Client: The target is a CopY family transcriptional regulator from Acidobacteriota: MKRPRSLGEAEQAVMDYIWSHGPASAEECRKGLDASWPMKDSTMRTVLLRLERKGYVTHTVEGRAYLYRAAENQVSVAARAVKHIIERFCGGSAEQLLIGMVQHDVLSAKQLERLVETVRKRKRQRK

The starting minibinder is: MSSEEEKKKLMQLALRIILRYHNEIIEYEEEEGEDDEDIIRAAVVAVVAAAVLYLSVENSLNS

A model of the two together, with the target as the first chain:
């Protein structure tokens, strides 16, 4: 128990809470996590802001409080994560990423062939 | 459990993986450097695999 908890770990805890319990205010999240992941009100607000900027949550105004909920569509979250990895670790080359995935058994060569065919079908259908 | 509900659960699992490991990659880049390349490589692989899963399942719900 020597490693300090990071802000990213707090984000995970808060997001897990919202996924499990549905829409919640900042205070509801803080109280719900107080036993397992205590944090200050200011930390909770920072965490929720970061999650919203990343596209994991949205909020509405319910009475006098913000009510946070899981965003309905998070395609952009997934796409941005892959783009970041391609730029940072693959020299901007998606090909290098896919080669690495096959080399480390994340994808089989057969699965890669299926993905290529699926993309070709979608491209034809869009026209 | 319906097929659509199972797909939405898989999408949520994928997002949980992305949030966890993409945050670790960002924090590693900003704060700790690159001392544990094998751990970061595993995180990169996890994020990409989860993103592919999310996008594949999302596509099947919209087709």
């Amino acid at each position: 128990m020597k490693r300090p908890r990071s802000l990213g770990e707090a984000e995970q805890a808060v997001m897990d809470y919202i996924w499990s319990h549905g829409p919640a205010s900042a205070e509801e999240c803080r109280k719900g996590l107080d036993a397992s992941w205590p944090m200050k009100d200011s930390t909770m607000r920072t965490v929720l802001l970061r999650l919203e900027r990343k596209g994991y949550v949205t909020h509405t105004v319910e009475g006098r409080a913000y009510l946070y909920r899981a965003a309905e569509n998070q395609v952009s979250v997934a796409a941005r994560a892959v783009k970041h990895i391609i730029e940072r670790f693959c020299g901007g080359s998606a090909e290098q990423l896919l080669i690495g995935m096959v080399q480390h058994d994340v994808l089989s060569a057969k699965q890669l062939e299926r993905l290529v065919e699926t993309v070709r079908k979608r491209k034809r259908q869009r026209k | 459990m319906s097929s659509e509900e199972e797909k939405k659960k898989l999408m949520q699992l994928a997002l949980r993986i992305i949030l966890r490991y993409h945050n670790e990659i960002i924090e590693y880049e900003e704060e700790e450097g690159e001392d544990d390349e094998d751990i970061i490589r595993a995180a990169v692989v996890a994020v990409v695999a989860a993103a592919v899963l999310y996008l594949s399942v999302e596509n099947s719900l919209n087709s």

Consultant: All structures and binding effects here are computed predictions, not experimental measurements.

Client: Is binding worse or better with L15S, I26M and R41V?

Consultant: Predicted to be worse, with no reliable placement on the target. Leu15, in the binder's first helix, originally rests against target Trp19 and Gln74, while Ile26 and Arg41 hardly participate. Losing leucine's nonpolar bulk may matter, but the replacements cannot be separated.

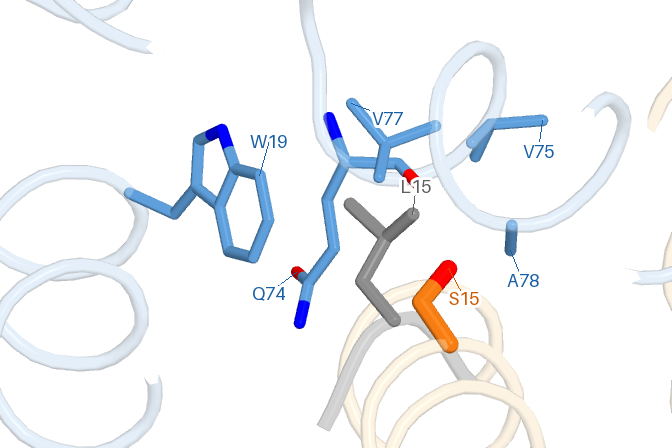
L15S near target Trp19 and Gln74, with the old side chain gray, the new one orange and target residues blue. Throughout, dashed lines are the polar contacts of just the one model drawn; a bond that most other predictions lack is treated as absent in the text.

Client: Which binds more tightly, the incumbent or a variant with R20Q, E29T and I40L?

Consultant: The incumbent, by prediction; the variant's placement is uncertain. In the incumbent, Arg20 hydrogen-bonds to target Gln12's backbone, Glu29 engages target His84 and Arg88, and Ile40 meets target Phe89. Threonine cannot reproduce Glu29's salt bridge, one possible cost.

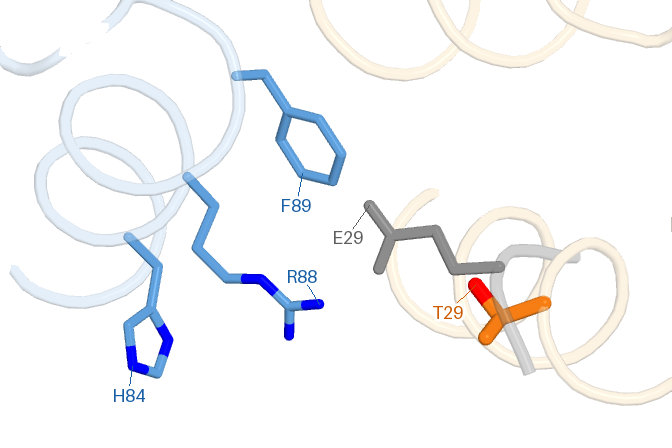
E29T beside target His84, Arg88 and Phe89.

Client: Does E27K hurt binding?

Consultant: No, it is predicted to help greatly, and this becomes the incumbent. Glu27 only grazes target Ser6 and Gly8, whereas lysine lies against Ser6. The binder also shifts: its residues 12, 15 and 16 leave target Trp19, Leu19 picks up target Trp19 and Gln74, and Leu15 gains target Val75. Positive charge plausibly suits nearby target Glu9 better.

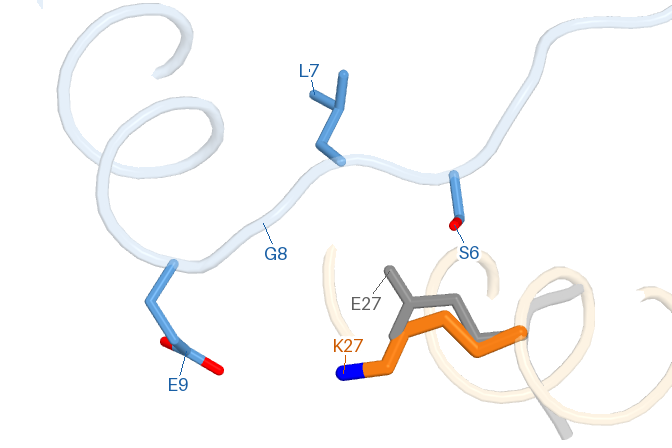
E27K beside target Ser6, Gly8 and Glu9.

Client: What do R20Y, H22L and Y54M do to binding?

Consultant: They sharply weaken predicted binding, leaving no dependable arrangement. The incumbent's Arg20 now pairs with target Asp16, and its His22 hydrogen-bonds to target His84 while touching Ala81 and Ile85. Tyr54 is marginal. Tyrosine lacks the charge and leucine the hydrogen bond, so either loss could contribute.

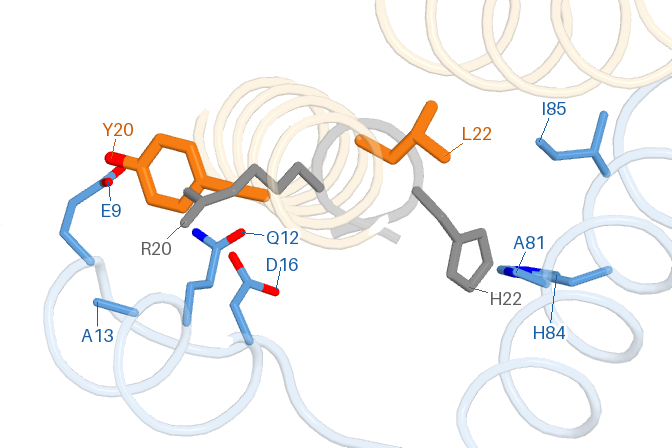
H22L and R20Y overlaid on the earlier pose, near target Asp16, His84 and Ile85.

Client: Quick check on R16Q, L19I and E29R: gain, loss or wash?

Consultant: A large predicted loss. Binder Gln16 makes fuller contact with target Asp16, and Ile19 keeps leucine's partners, target Trp19, Gln74, Val77 and Ala78. Arg29, however, puts positive charge near target Arg3 and Arg88, where glutamate made a salt bridge to the latter. Repulsion is a likely contributor, though not isolated.

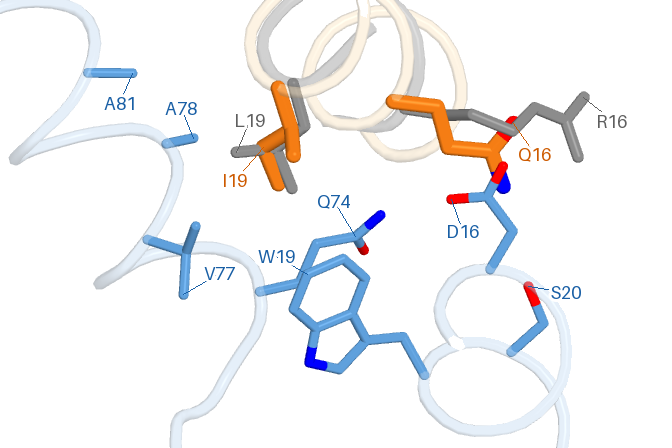
L19I and R16Q near target Asp16, Trp19 and Gln74.

Client: How does R20P change affinity?

Consultant: It probably lowers it greatly, and the model cannot place the binder convincingly. Arg20's contact with target Gln12 and salt bridge to Asp16 are at stake. Proline also lacks the backbone hydrogen a helix needs, so the fold may suffer.

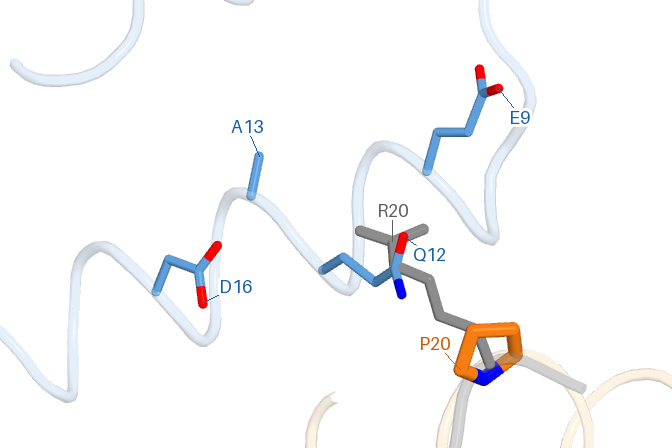
R20P near target Gln12 and Asp16.

Client: Is binding worse or better with I26L, A49S and S56L?

Consultant: Better in the predictions, so all three carry forward. Leu26 keeps isoleucine's contacts with Pro4 and Ser6 in the target's N-terminal loop and adds Arg3. In the binder's second helix, Ser49 skims target Val106 as alanine did, and Leu56 reaches target Gln111 and Leu115, where serine had no steady partner. Either leucine could help by burying more surface.

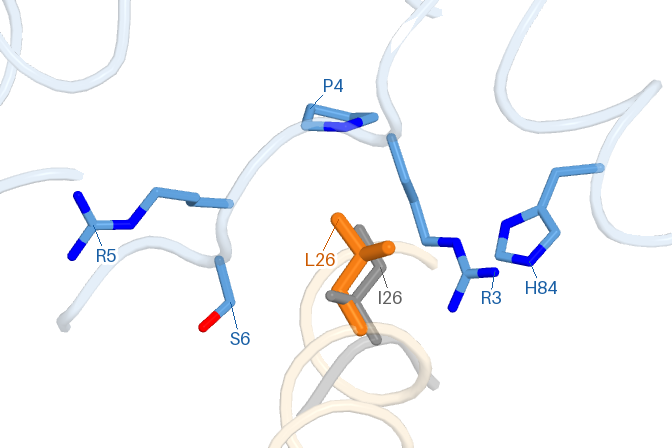
I26L beside target Arg3, Pro4 and Ser6.

Client: Compare K27E, E30R and L55R with the incumbent: which binds more tightly?

Consultant: The incumbent, by a wide predicted margin; the variant finds no convincing fit. Binder Glu30 hydrogen-bonds to target Ser6, including its backbone, a role arginine suits poorly. Lys27 lightly touches the same loop, and reversing it undoes an earlier gain. L55R puts positive charge near target Leu115 and Arg122. Any could contribute.

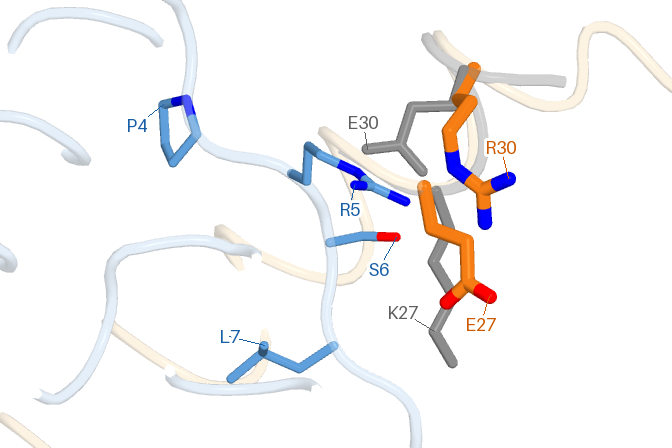
E30R and K27E overlaid on the earlier pose, beside target Ser6 and Leu7.

Client: Does N23M hurt binding?

Consultant: Yes, severely in the model, which loses confidence in the complex. Binder Asn23 nestles against target Ser6 and Leu7 and hydrogen-bonds to Leu7's backbone. Methionine is longer and has no amide, suggesting this site needs a compact polar partner.

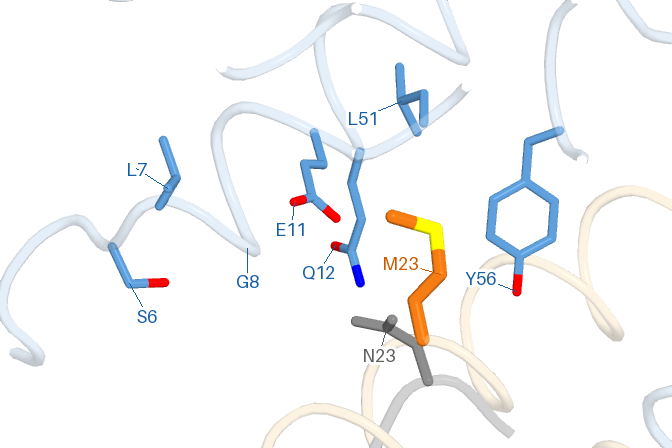
N23M near target Ser6, Leu7 and Gly8.

Client: What do L19I, K27F and E29D do?

Consultant: They weaken predicted binding greatly, and the placement becomes unreliable. Isoleucine alters the shape facing target Trp19, and phenylalanine removes Lys27's charge. Aspartate keeps Glu29's charge but may be too short to reach target Arg3, His84 and Arg88. Their separate effects are unknown.

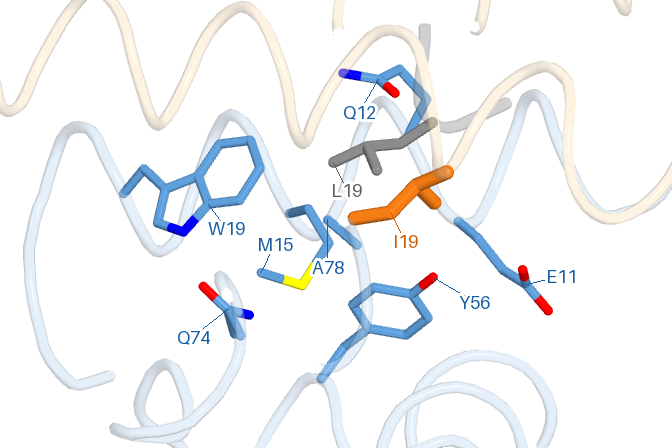
L19I near target Trp19, Gln74 and Ala78.

Client: And L15T: gain, loss or wash?

Consultant: A predicted loss. Threonine still touches target Gln74 and Val75, so the contacts do not explain it. It may cover them less well, and it favors helices less than leucine does.

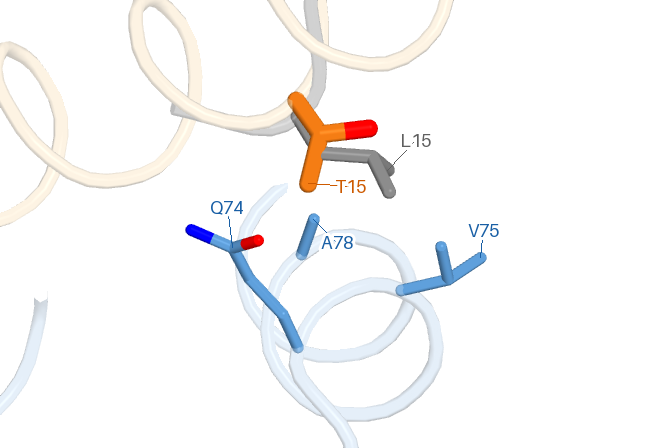
L15T beside target Gln74 and Val75.

Client: How does L15A change affinity?

Consultant: It probably lowers it substantially. Alanine keeps target Gln74 but loses Val75. Elsewhere, binder Ala51 gains target Val82 and Tyr54 gains Val75, while Asn59 loses target Thr118. Since alanine suits helices, the smaller replacements at position 15 together suggest that leucine's bulk matters.

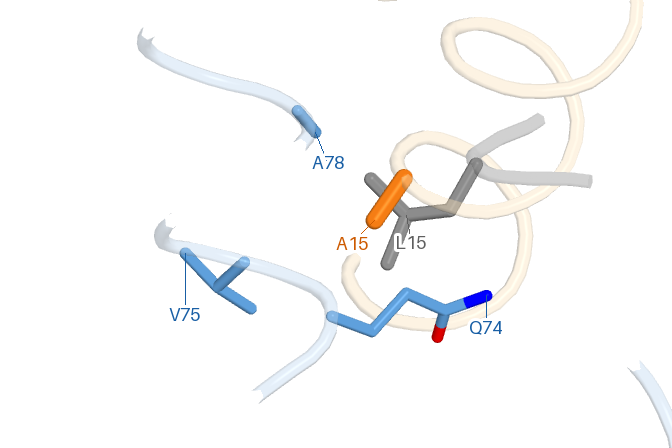
L15A beside target Gln74 and Val75.

Client: Is binding worse or better with I18F, L19I and E58D?

Consultant: Far worse by prediction, with no trustworthy placement. Binder Ile18 fits against target Ala78 and Val82, where a ring may crowd. Shortening Glu58 may strain its salt bridge to target Arg122. L19I appears in another losing variant, but it never appears alone.

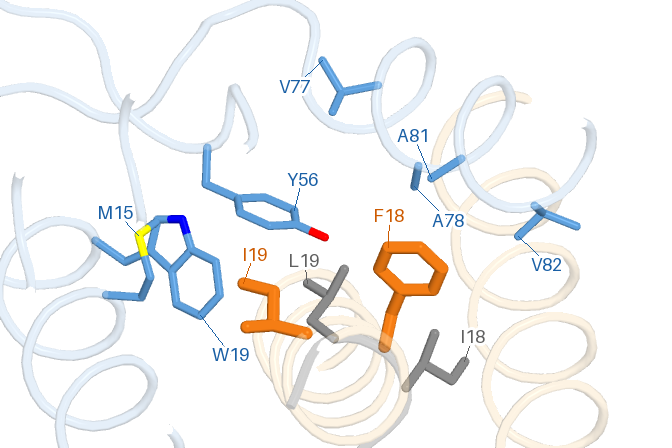
L19I and I18F near target Trp19, Ala78 and Val82.

Client: Which binds more tightly, the R16M variant or the incumbent?

Consultant: Neither; the predictions look equivalent, so the incumbent stays. Binder Arg16 only brushes target Asp16 and Gln74, and methionine settles against Asp16. The charge here appears dispensable.

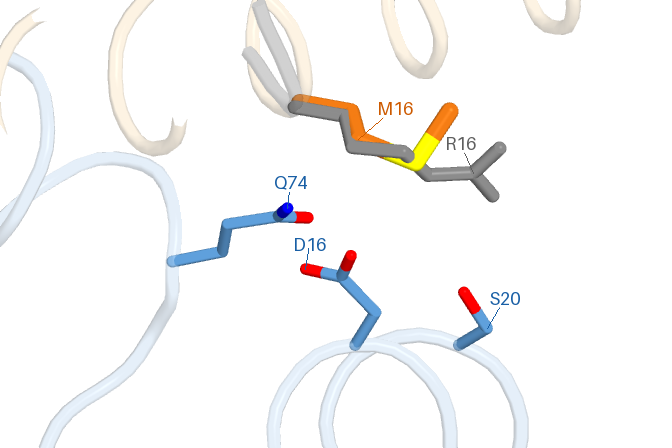
R16M near target Asp16, Ser20 and Gln74.

Client: Do L19Q, H22S and N23M hurt binding?

Consultant: Yes, heavily in the predictions, with no credible fit remaining. Glutamine brings polarity to Leu19's largely nonpolar site, and serine may fall short of target His84. N23M is already damaging alone, so this says little about the other two.

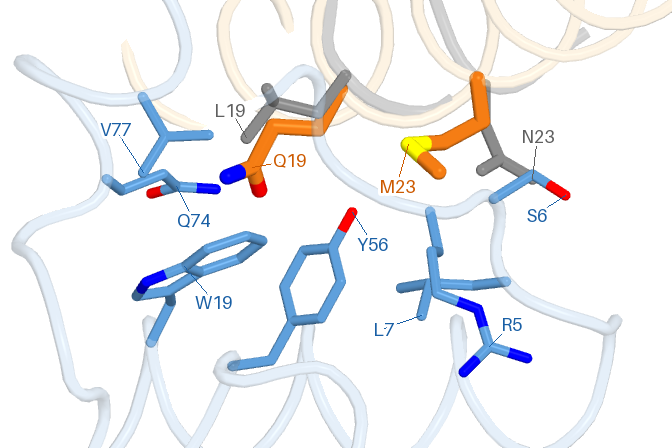
L19Q and N23M overlaid on the earlier pose, near target Ser6, Leu7 and Trp19.

Client: What does L26F do to binding?

Consultant: It weakens predicted binding drastically, leaving the binder's position unresolved. Leu26 fits against target Arg3, Pro4 and Ser6. With isoleucine also accommodated there, the rigid ring is probably too bulky.

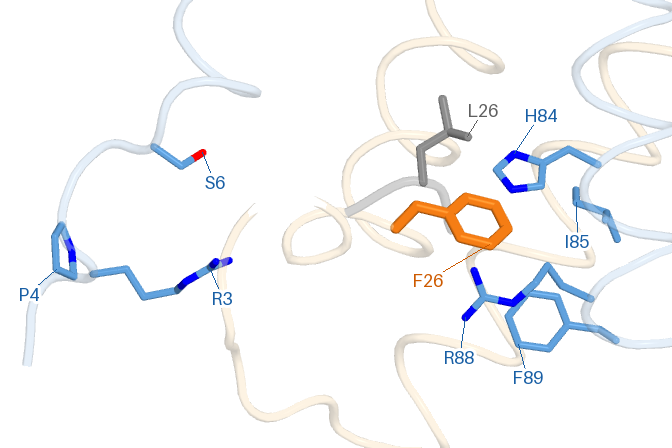
L26F among target Arg3, Pro4, Ser6 and His84.

Client: E34D, V48L and N59A: gain, loss or wash?

Consultant: A predicted gain, and all three are kept. Binder Leu48 retains target Leu97 and trades Met101 for Ile85, while Ala51 gains target Val82. Ala59 gives up asparagine's hydrogen bond to target Thr118 and just grazes Arg114 and Leu115. Binder loop residue 34 has no steady contact either way. Better nonpolar filling could explain the gain, but no replacement is isolated.

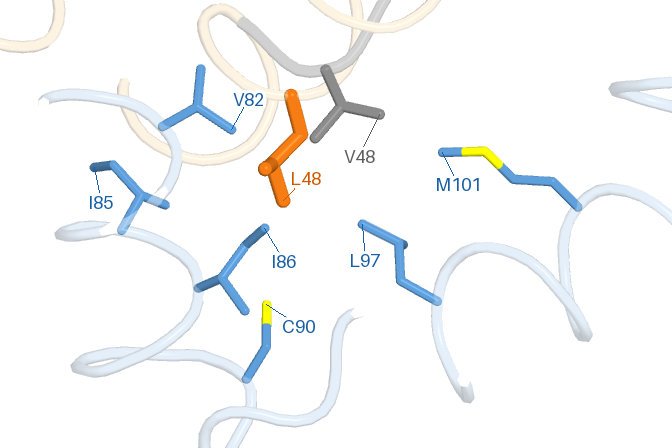
V48L among target Ile85, Leu97 and Met101.

Client: Which design is best overall?

Consultant: That variant, carrying I26L, E27K, E34D, V48L, A49S, S56L and N59A. Its modelled interface is confident and its predicted binding far better than the start's: MSSEEEKKKLMQLALRIILRYHNEILKYEEEEGDDDEDIIRAAVVAVLSAAVLYLLVEASLNS

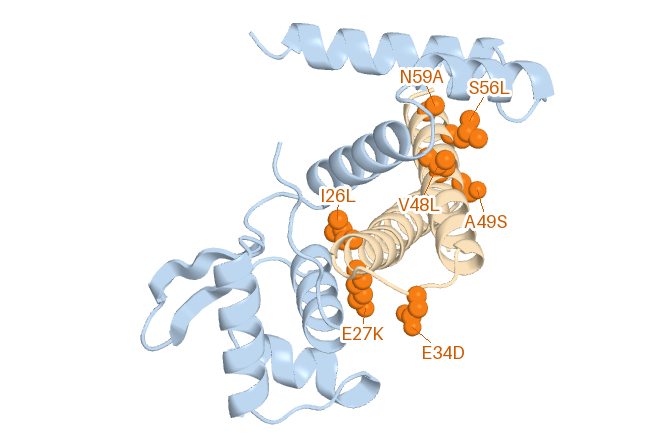
The final complex, target pale blue and binder pale orange, with side chains differing from the start as orange spheres.

Client: What does this target want from a binder?

Consultant: The predictions favor aliphatic side chains along the target helix running from Gln74 to Phe89, supplied by binder Leu15, Ile18, Leu19, Ile25, Ile40, Val44, Val47 and Leu48. Binder Leu55 and Leu56 extend that coverage to target Leu107, Gln111 and Leu115.

At the target's N-terminal loop, they favor leucine at binder position 26 and hydrogen bonds from Asn23 and Glu30, with His22 bonding to target His84 nearby. Charges are complementary: binder Arg20 with target Asp16, Lys27 with target Glu9, Glu29 with target Arg3 and Arg88, and Glu58 with target Arg122. Binder position 16 tolerates methionine.

Single replacements argue against shrinking binder position 15, proline at 20, methionine at 23, glutamate at 27 and phenylalanine at 26. Combined replacements more tentatively warn against shortening or reversing Glu29 and changing Leu19.